Designing an antibody Fv against a Pedobacter carboxypeptidase family protein

The target is a carboxypeptidase family protein from Pedobacter: MKKLSIQFLAAVGLMAGLFAFQSAKDGAIQGTVVPAEGASVVMAISGRDTVRAEINTGAFMLSKVKPGTYTVWFKGIAPYKDTSVEAVAVVEGSTTDVGAVKLLQ

The starting Fv, its heavy (H:) and light (L:) chains each numbered sequentially: VH: EVQLVESGGGLVQPGRSLRLSCAASGFDIDLYEIHWVRQAPGKGLEWVSGIFAMTGKTGYADSVKGRFTISRDNAKNSLYLQMNSLRAEDTALYYCAKVLISGGRDTGAMDVWGQGTMVTVSS VL: DIQMTQSPSSVSASVGDRVTITCRATQGVGDYLAWYQQKPGKAPKLLIYAADNLESGVPSRFSGSGSGTDFTLTISSLQPEDFATYYCQQSYTDTWTFGGGTKVEIK

Structure prediction before any mutation:
């Protein structure tokens, strides 16, 4: 019981810390790639606005994303090709989940 | 180690063409904005052209628009500048430069520069 | 296009002096403002990005400030190796522009 409570408090503290430094106007994008090791970088692009992150163990989070409509690109690791998800809407205060993105060969 | 190396400069007559190359190493060129910046002898820096990460959207300075074409070849990890209808005022040292990403964001600032390749346009 | 005006065009200063260089844009560029140092025969070196962020490896005597249209590069205590030309650059629009440069000479 102590172990679970400590992990919960640490997670809440971390999320509260992130929220305290995050713009109230920003959103986020999250998801996974399939297979988990098939892409190295995710990048959300809307005009000149770009946000990127490394993909670790198949999961990703793009944080502090300005509201707007994005194309989300995945840099494939051979034999997987680059993949995109179009028309990803980001609204302030929300996390948009693109789900599991199937990478193509 | 991140590196950019320009080549293809030389002496050419007005009205002729040159193609500059910029070979990237230590990073995948399609993941970053890469730009050409030139400097005429004894003069300041002038932005010429750029290509955006992934999408490949391009931009040009008014002074070169319609004459210069930026492109990249992801398989060769290289950036190119095709320069047509060259003029004396295009005489400059041409740099390629990579845009810095900080906190996952495109900063619009160029953190890695090549050594430059000299283009001289003279009769 | 956004024009970038640097002042002064040159400055002569002694080692240890505080040097201030200004850059003014003809329209707001937010914080899409960078500062570069260039020594003779060398490629430009990034000093400051996003108006006030110090690039890795740049000495802390360099600082940037400002937003919108008016920006400042400050060298708090000029060193002999700071003799160079300094440029500001905006990346707010699709067409990027540099300031005309400021030559810093050691008196």
């Amino acid at each position: 019981m102590k172990k679970l409570s400590i992990q919960f408090l640490a997670a809440v503290g971390l999320m509260a810390g992130l929220f305290a430094f995050q713009s109230a106007k920003d959103g986020a994008i999250q998801g996974t790639v399939v297979p988990a090791e098939g892409a190295s970088v995710v990048m959300a692009i809307s005009g000149r606005d770009t946000v990127r992150a490394e993909i670790n163990t198949g999961a990703f989070m793009l944080s502090k994303v300005k509201p707007g409509t994005y194309t989300v690109w995945f840099k494939g690791i051979a034999p997987y090709k680059d993949t995109s998800v179009e028309a990803v809407a980001v609204v302030e205060g929300s996390t948009t989940d693109v789900g599991a993105v199937k990478l193509l060969q | 180690e991140v590196q950019l190396v320009e080549s293809g400069g030389g002496l050419v007559q007005p009205g002729r063409s040159l193609r500059l190359s910029c070979a990237a190493s230590g990073f995948d060129i399609d993941l970053y904005e890469i730009h050409w910046v030139r400097q005429a002898p004894g003069k300041g820096l002038e932005w010429v052209s750029g290509i955006f990460a992934m999408t490949g959207k391009t931009g040009y300075a008014d002074s070169v628009k319609g004459r210069f074409t930026i492109s990249r070849d992801n398989a060769k990890n290289s950036l190119y500048l095709q320069m047509n209808s060259l003029r004396a005022e295009d005489t400059a040292l041409y740099y390629c430069a990579k845009v810095l990403i900080s906190g996952g964001r495109d900063t619009g600032a160029m953190d890695v520069w090549g050594q430059g390749t000299m283009v001289t346009v003279s009769s | 296009d956004i024009q970038m005006t640097q002042s002064p065009s040159s400055v002569s200063a002694s080692v240890g002096d505080r040097v201030t260089i200004t850059c003014r844009a003809t329209q707001g560029v937010g914080d899409y403002l960078a500062w570069y140092q260039q020594k003779p025969g060398k490629a430009p070196k990034l000093l400051i990005y996003a108006a006030d962020n110090l690039e890795s490896g740049v000495p802390s005597r360099f600082s940037g400030s400002g937003s919108g249209t008016d920006f400042t590069l400050t060298i708090s205590s000029l060193q002999p190796e700071d003799f160079a030309t300094y440029y500001c650059q905006q990346s707010y629009t699709d067409t990027w522009t540099f300031g005309g440069g400021t030559k810093v000479e050691i008196k």

All structures and binding outcomes here come from a model's predictions, not from measurement.

Round 1. What happens with H:Arg105Phe + H:Asp106Leu, both in CDR-H3? Result: The modelled interaction gets much weaker, and the starting design remains the baseline. H:Arg105 originally lies against target Val51 and Lys64 and hydrogen-bonds to the backbone of target Ser63 and Lys64, while H:Asp106 grazes target Thr50. The variant cannot be placed reliably, and neither swap can be blamed alone.

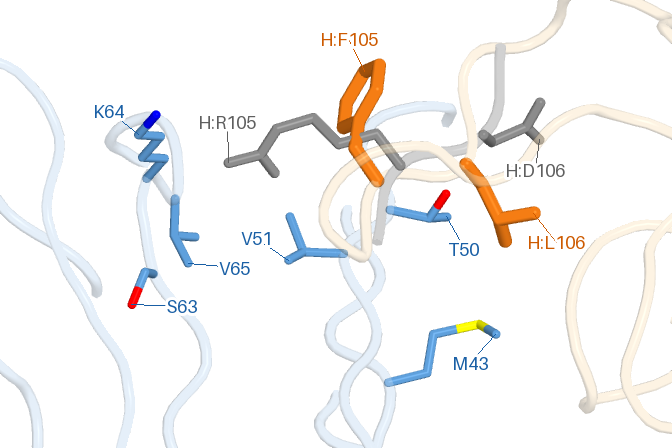
H:Arg105Phe + H:Asp106Leu near target Thr50, Val51, Ser63 and Lys64, with old side chains gray, new ones orange and target residues blue. The close-ups each come from a single predicted structure, whose polar contacts are dashed; some don't hold up in repeat predictions, and the text doesn't count them.

Round 2. How does H:Ile101Gly fare in the same loop? Result: It is predicted to impair binding and is dropped. The isoleucine rests against target Arg52, whereas the glycine variant has no dependable pose. Removing the side chain may cost that packing and loosen the loop.

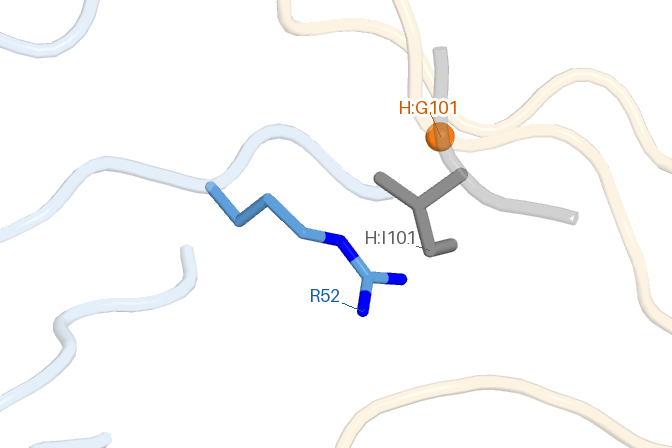
H:Ile101Gly beside target Arg52.

Round 3. What about two new charges, H:Leu31Glu + H:Ile101Lys? Result: The pair is far inferior by the score and is discarded. In the baseline, H:Leu31 of CDR-H1 contacts target Val41 and Lys75, and H:Ile101 meets target Arg52. A lysine there might repel the arginine, but the variant's placement is too uncertain to tell.

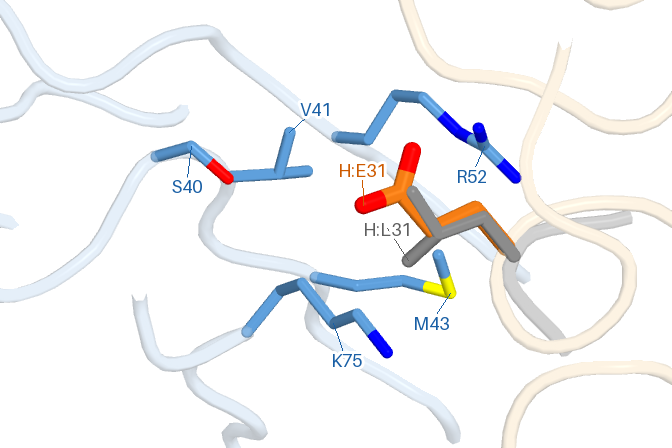
H:Leu31Glu near target Val41, Arg52 and Lys75, with the variant laid onto the earlier pose.

Round 4. What does L:Gly30Ser do in CDR-L1? Result: Predicted binding is about the same, so the baseline stays. Unlike glycine, the serine brushes target Lys66, which also gains a salt bridge with L:Asp31 but comes near the positive H:Arg105. Meanwhile, CDR-H2 loses some packing on target Met43 and Asp82. These shifts may cancel.

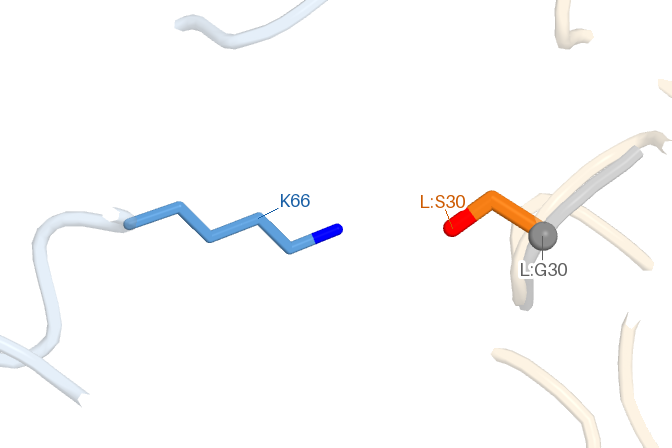
L:Gly30Ser beside target Lys66, with the old binder laid onto the new pose.

Round 5. Suppose both chains change, with H:Ile101Val + L:Tyr32Phe? Result: The modelled interaction gets stronger, and this becomes the baseline. Valine, one carbon smaller, preserves the packing on target Arg52. In CDR-L1, the tyrosine only skims target Asp49 and Lys66, whereas phenylalanine settles against target Arg48. H:Asp106 gains a backbone hydrogen bond to target Thr50, though H:Arg105 loses some contacts. An aromatic ring suits arginine's flat, charged end, but neither swap is tested alone.

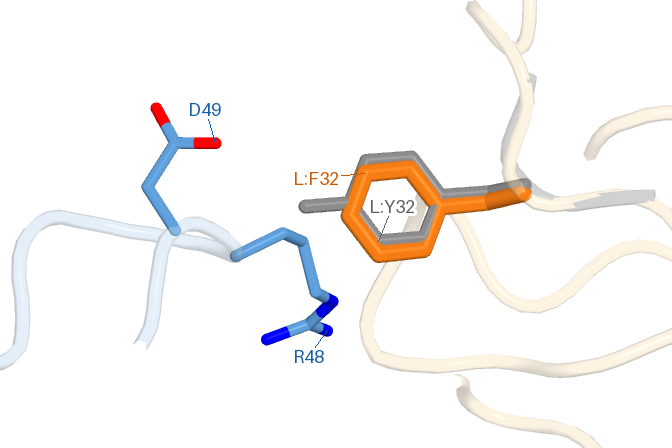
L:Tyr32Phe near target Arg48 and Asp49, with the old binder laid onto the new pose.

Round 6. What follows from H:Thr55Ser + H:Lys57Arg + L:Trp96Phe? Result: Together they are predicted to stabilize the complex greatly, and all are carried forward. In CDR-H2, serine keeps threonine's contact with target Trp73, and arginine just reaches target Gly47. In CDR-L3, phenylalanine lies against target Arg48, where tryptophan has no lasting contact. H:Leu31 and H:Arg105 also pick up packing on target Val41 and Val51, respectively. Another ring beside target Arg48 plausibly helps, although the credit belongs to the set.

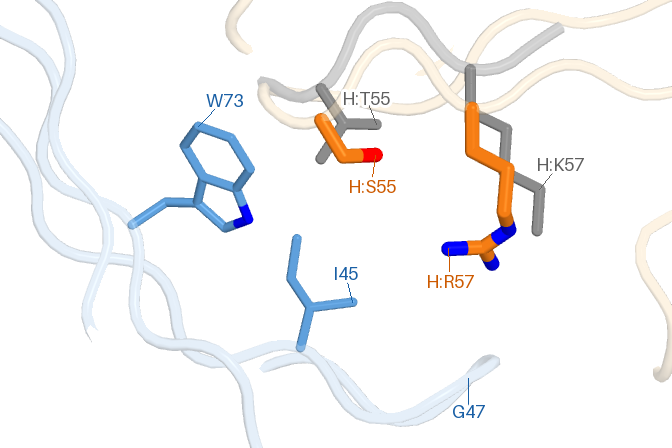
H:Thr55Ser + H:Lys57Arg near target Ile45, Gly47 and Trp73.

Round 7. How does H:Leu31Glu behave on its own? Result: It is predicted to impair binding severely, so leucine stays. Glutamate retains the contact with target Lys75 and the backbone hydrogen bond to target Arg52, but trades target Val41 for Met43, which H:Ala53 no longer touches. The likely cost is putting a charge on a hydrophobic patch, even with basic residues nearby.

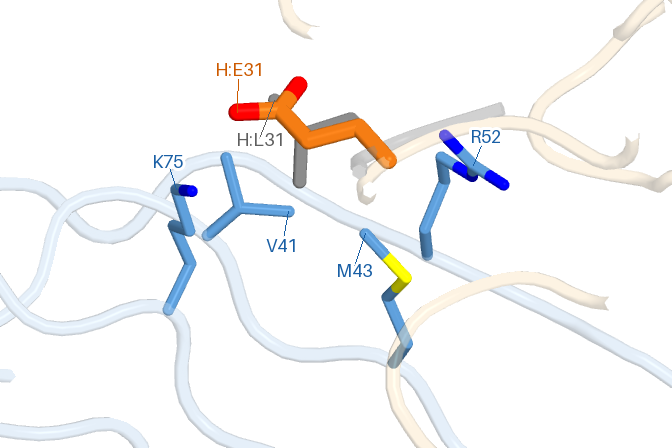
H:Leu31Glu among target Val41, Met43, Arg52 and Lys75.

Round 8. What comes of lengthening a CDR-L3 acid with L:Asp94Glu? Result: The modelled interaction is essentially unchanged, and the swap is not kept. Aspartate only grazes target Arg48 and glutamate finds no steady partner, suggesting a peripheral position.

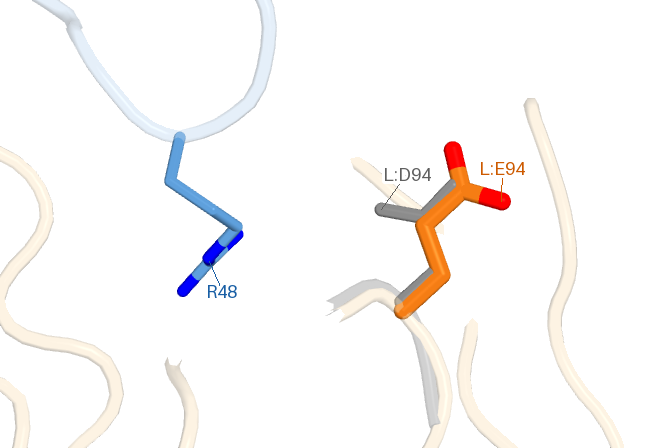
L:Asp94Glu near target Arg48.

Round 9. Where does H:Met54Leu + H:Asp106Tyr + L:Phe32Tyr lead? Result: The combination is inferior by the score and is set aside. Methionine spans target Met43, Trp73, Lys75 and Asp82, of which leucine keeps only Met43. H:Tyr106 packs broadly and hydrogen-bonds to target Arg52, but gives up aspartate's salt bridge to it. L:Tyr32 adds hydrogen bonds to target Asp49 and the Arg48 backbone. The lost reach and charge pairing may outweigh these additions.

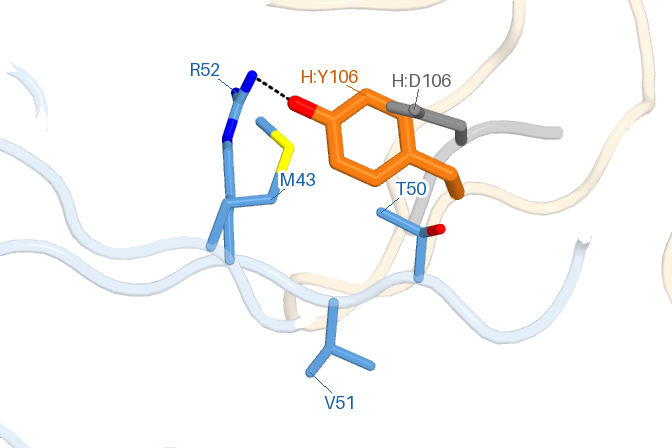
H:Asp106Tyr among target Met43, Thr50, Val51 and Arg52.

Round 10. And H:Gly104Thr + L:Thr93Asp, in CDR-H3 and CDR-L3? Result: These swaps are predicted to destabilize the complex, and the baseline holds. H:Thr104 keeps the main-chain hydrogen bond with target Arg52, and L:Asp93 skims target Arg48 just as threonine does. However, H:Arg105 lets go of target Val51 and the Lys64 backbone. A branched neighbour may shift it, but the two swaps are not separated.

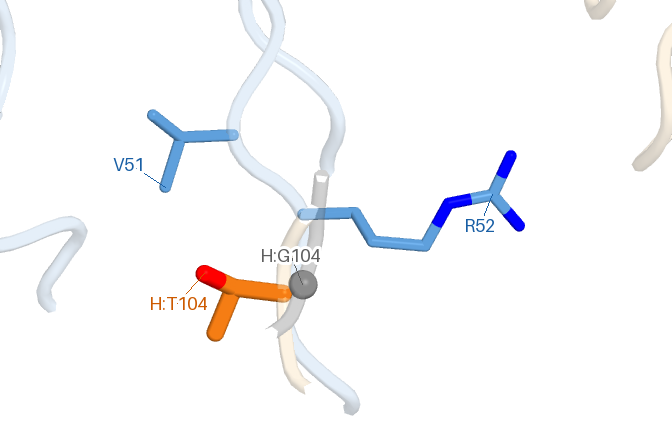
H:Gly104Thr beside target Val51 and Arg52.

Round 11. What if the acid moves along CDR-H3, through H:Gly104Glu + H:Asp106Gln? Result: The variant is about level by the score and is not adopted. Glutamine preserves aspartate's contacts with target Thr50 but lacks its salt bridge to target Arg52. H:Glu104 now supplies that bridge while keeping its main-chain hydrogen bond, so one acid appears to stand in for the other.

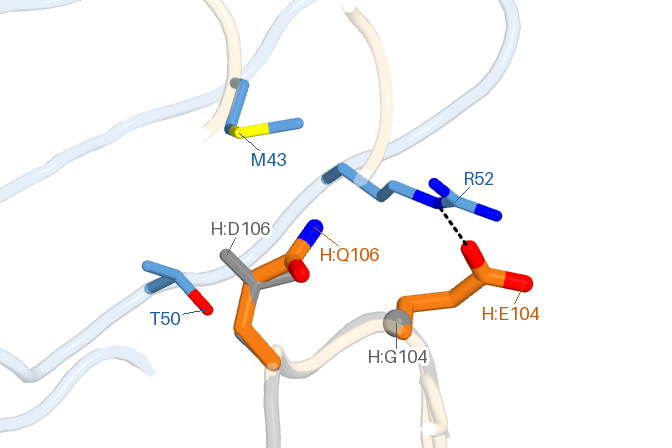
H:Gly104Glu + H:Asp106Gln near target Met43, Thr50 and Arg52.

Round 12. What is the effect of H:Arg105Trp + L:Asp94Thr? Result: The modelled interaction becomes far weaker, and both are dropped. Tryptophan spreads over target Asp49, Thr50, Val51 and Val65, but lacks arginine's hydrogen bond to the backbone of target Lys64. L:Thr94 loses a faint contact with target Arg48. Since that same loss is tolerated in round 8, the tryptophan is the likelier cause.

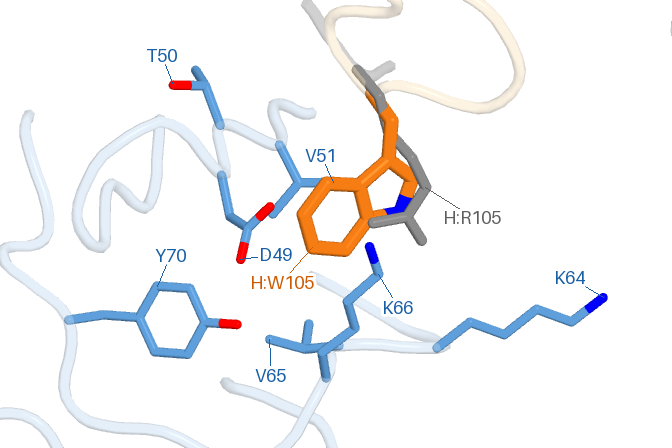
H:Arg105Trp near target Asp49, Thr50, Val51, Lys64 and Val65.

Round 13. How does removing a CDR-L3 ring with L:Tyr92Gly turn out? Result: It is predicted to improve binding and joins the baseline. Both residues make only glancing contact with target Arg48, and H:Phe52 stops packing against that arginine. The contacts do not explain the gain.

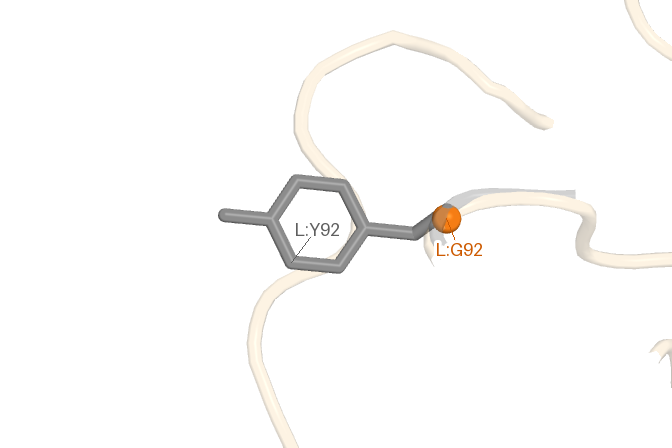
L:Tyr92Gly, with no target residue close enough to draw.

Round 14. What do H:Ile34Val + L:Gly30Ser, in CDR-H1 and CDR-L1, bring? Result: Predicted binding hardly moves, and neither is kept. Neither position holds a steady contact with the target before or after.

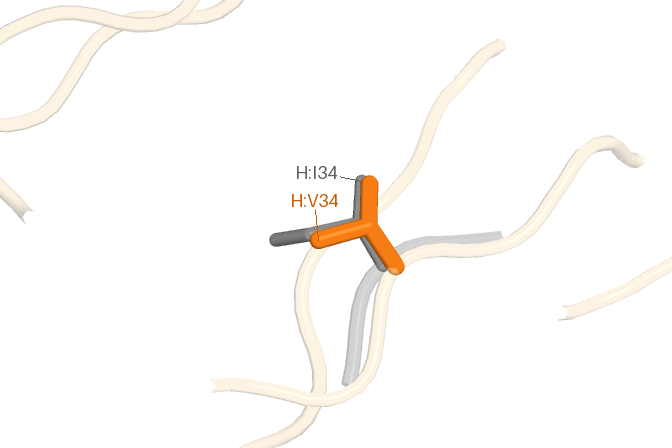
H:Ile34Val, with no target residue close enough to draw.

Round 15. What does H:Asp106Leu do alone? Result: It is predicted to destabilize the complex sharply, so aspartate stays. Leucine keeps the packing and backbone hydrogen bond with target Thr50 and adds target Met43, but the salt bridge to target Arg52 disappears. H:Arg105 also shifts a hydrogen bond from target Ser63 to Thr50. Unlike round 11, no other acid steps in, which suggests that the charge pairing matters more than added hydrophobic contact.

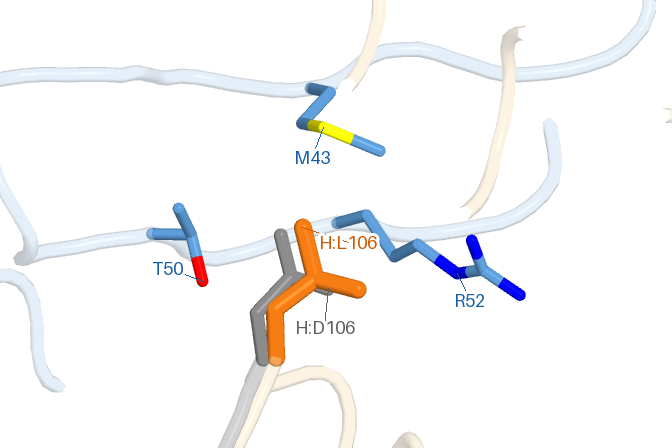
H:Asp106Leu near target Met43, Thr50 and Arg52.

The best design is the baseline from round 13, far superior to the start by the score and with a confidently predicted interface. It carries H:Thr55Ser + H:Lys57Arg + H:Ile101Val + L:Tyr32Phe + L:Tyr92Gly + L:Trp96Phe.

Its sequence: VH: EVQLVESGGGLVQPGRSLRLSCAASGFDIDLYEIHWVRQAPGKGLEWVSGIFAMSGRTGYADSVKGRFTISRDNAKNSLYLQMNSLRAEDTALYYCAKVLVSGGRDTGAMDVWGQGTMVTVSS VL: DIQMTQSPSSVSASVGDRVTITCRATQGVGDFLAWYQQKPGKAPKLLIYAADNLESGVPSRFSGSGSGTDFTLTISSLQPEDFATYYCQQSGTDTFTFGGGTKVEIK

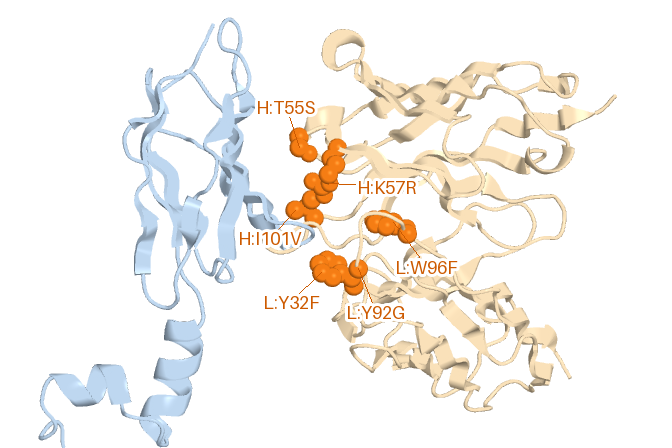
The final complex, with the target pale blue, the binder pale orange and side chains that differ from the start as orange spheres.

What, then, does this target want? The predictions favor nonpolar side chains, H:Leu31, H:Ala53 and the long H:Met54, over the strand surface formed by target Val41, Met43 and Trp73. Acids meet the surrounding basic residues: H:Asp30 pairs with target Lys75, H:Glu33 with target Arg48, and H:Asp106 with target Arg52. Target Arg52 also takes aliphatic packing from H:Val101 and a main-chain hydrogen bond from H:Gly104, while H:Arg105 bonds to the target backbone at Ser63 and Lys64. Around target Arg48, the favored design offers the rings of L:Phe32 and L:Phe96, along with the small L:Gly92.

The predictions argue against an acid in place of H:Leu31, removing the side chain of H:Val101, leaving target Arg52 without an acidic partner and, less certainly, replacing H:Arg105 with an aromatic residue. In these models, extra packing does not make up for losing a well-placed polar interaction.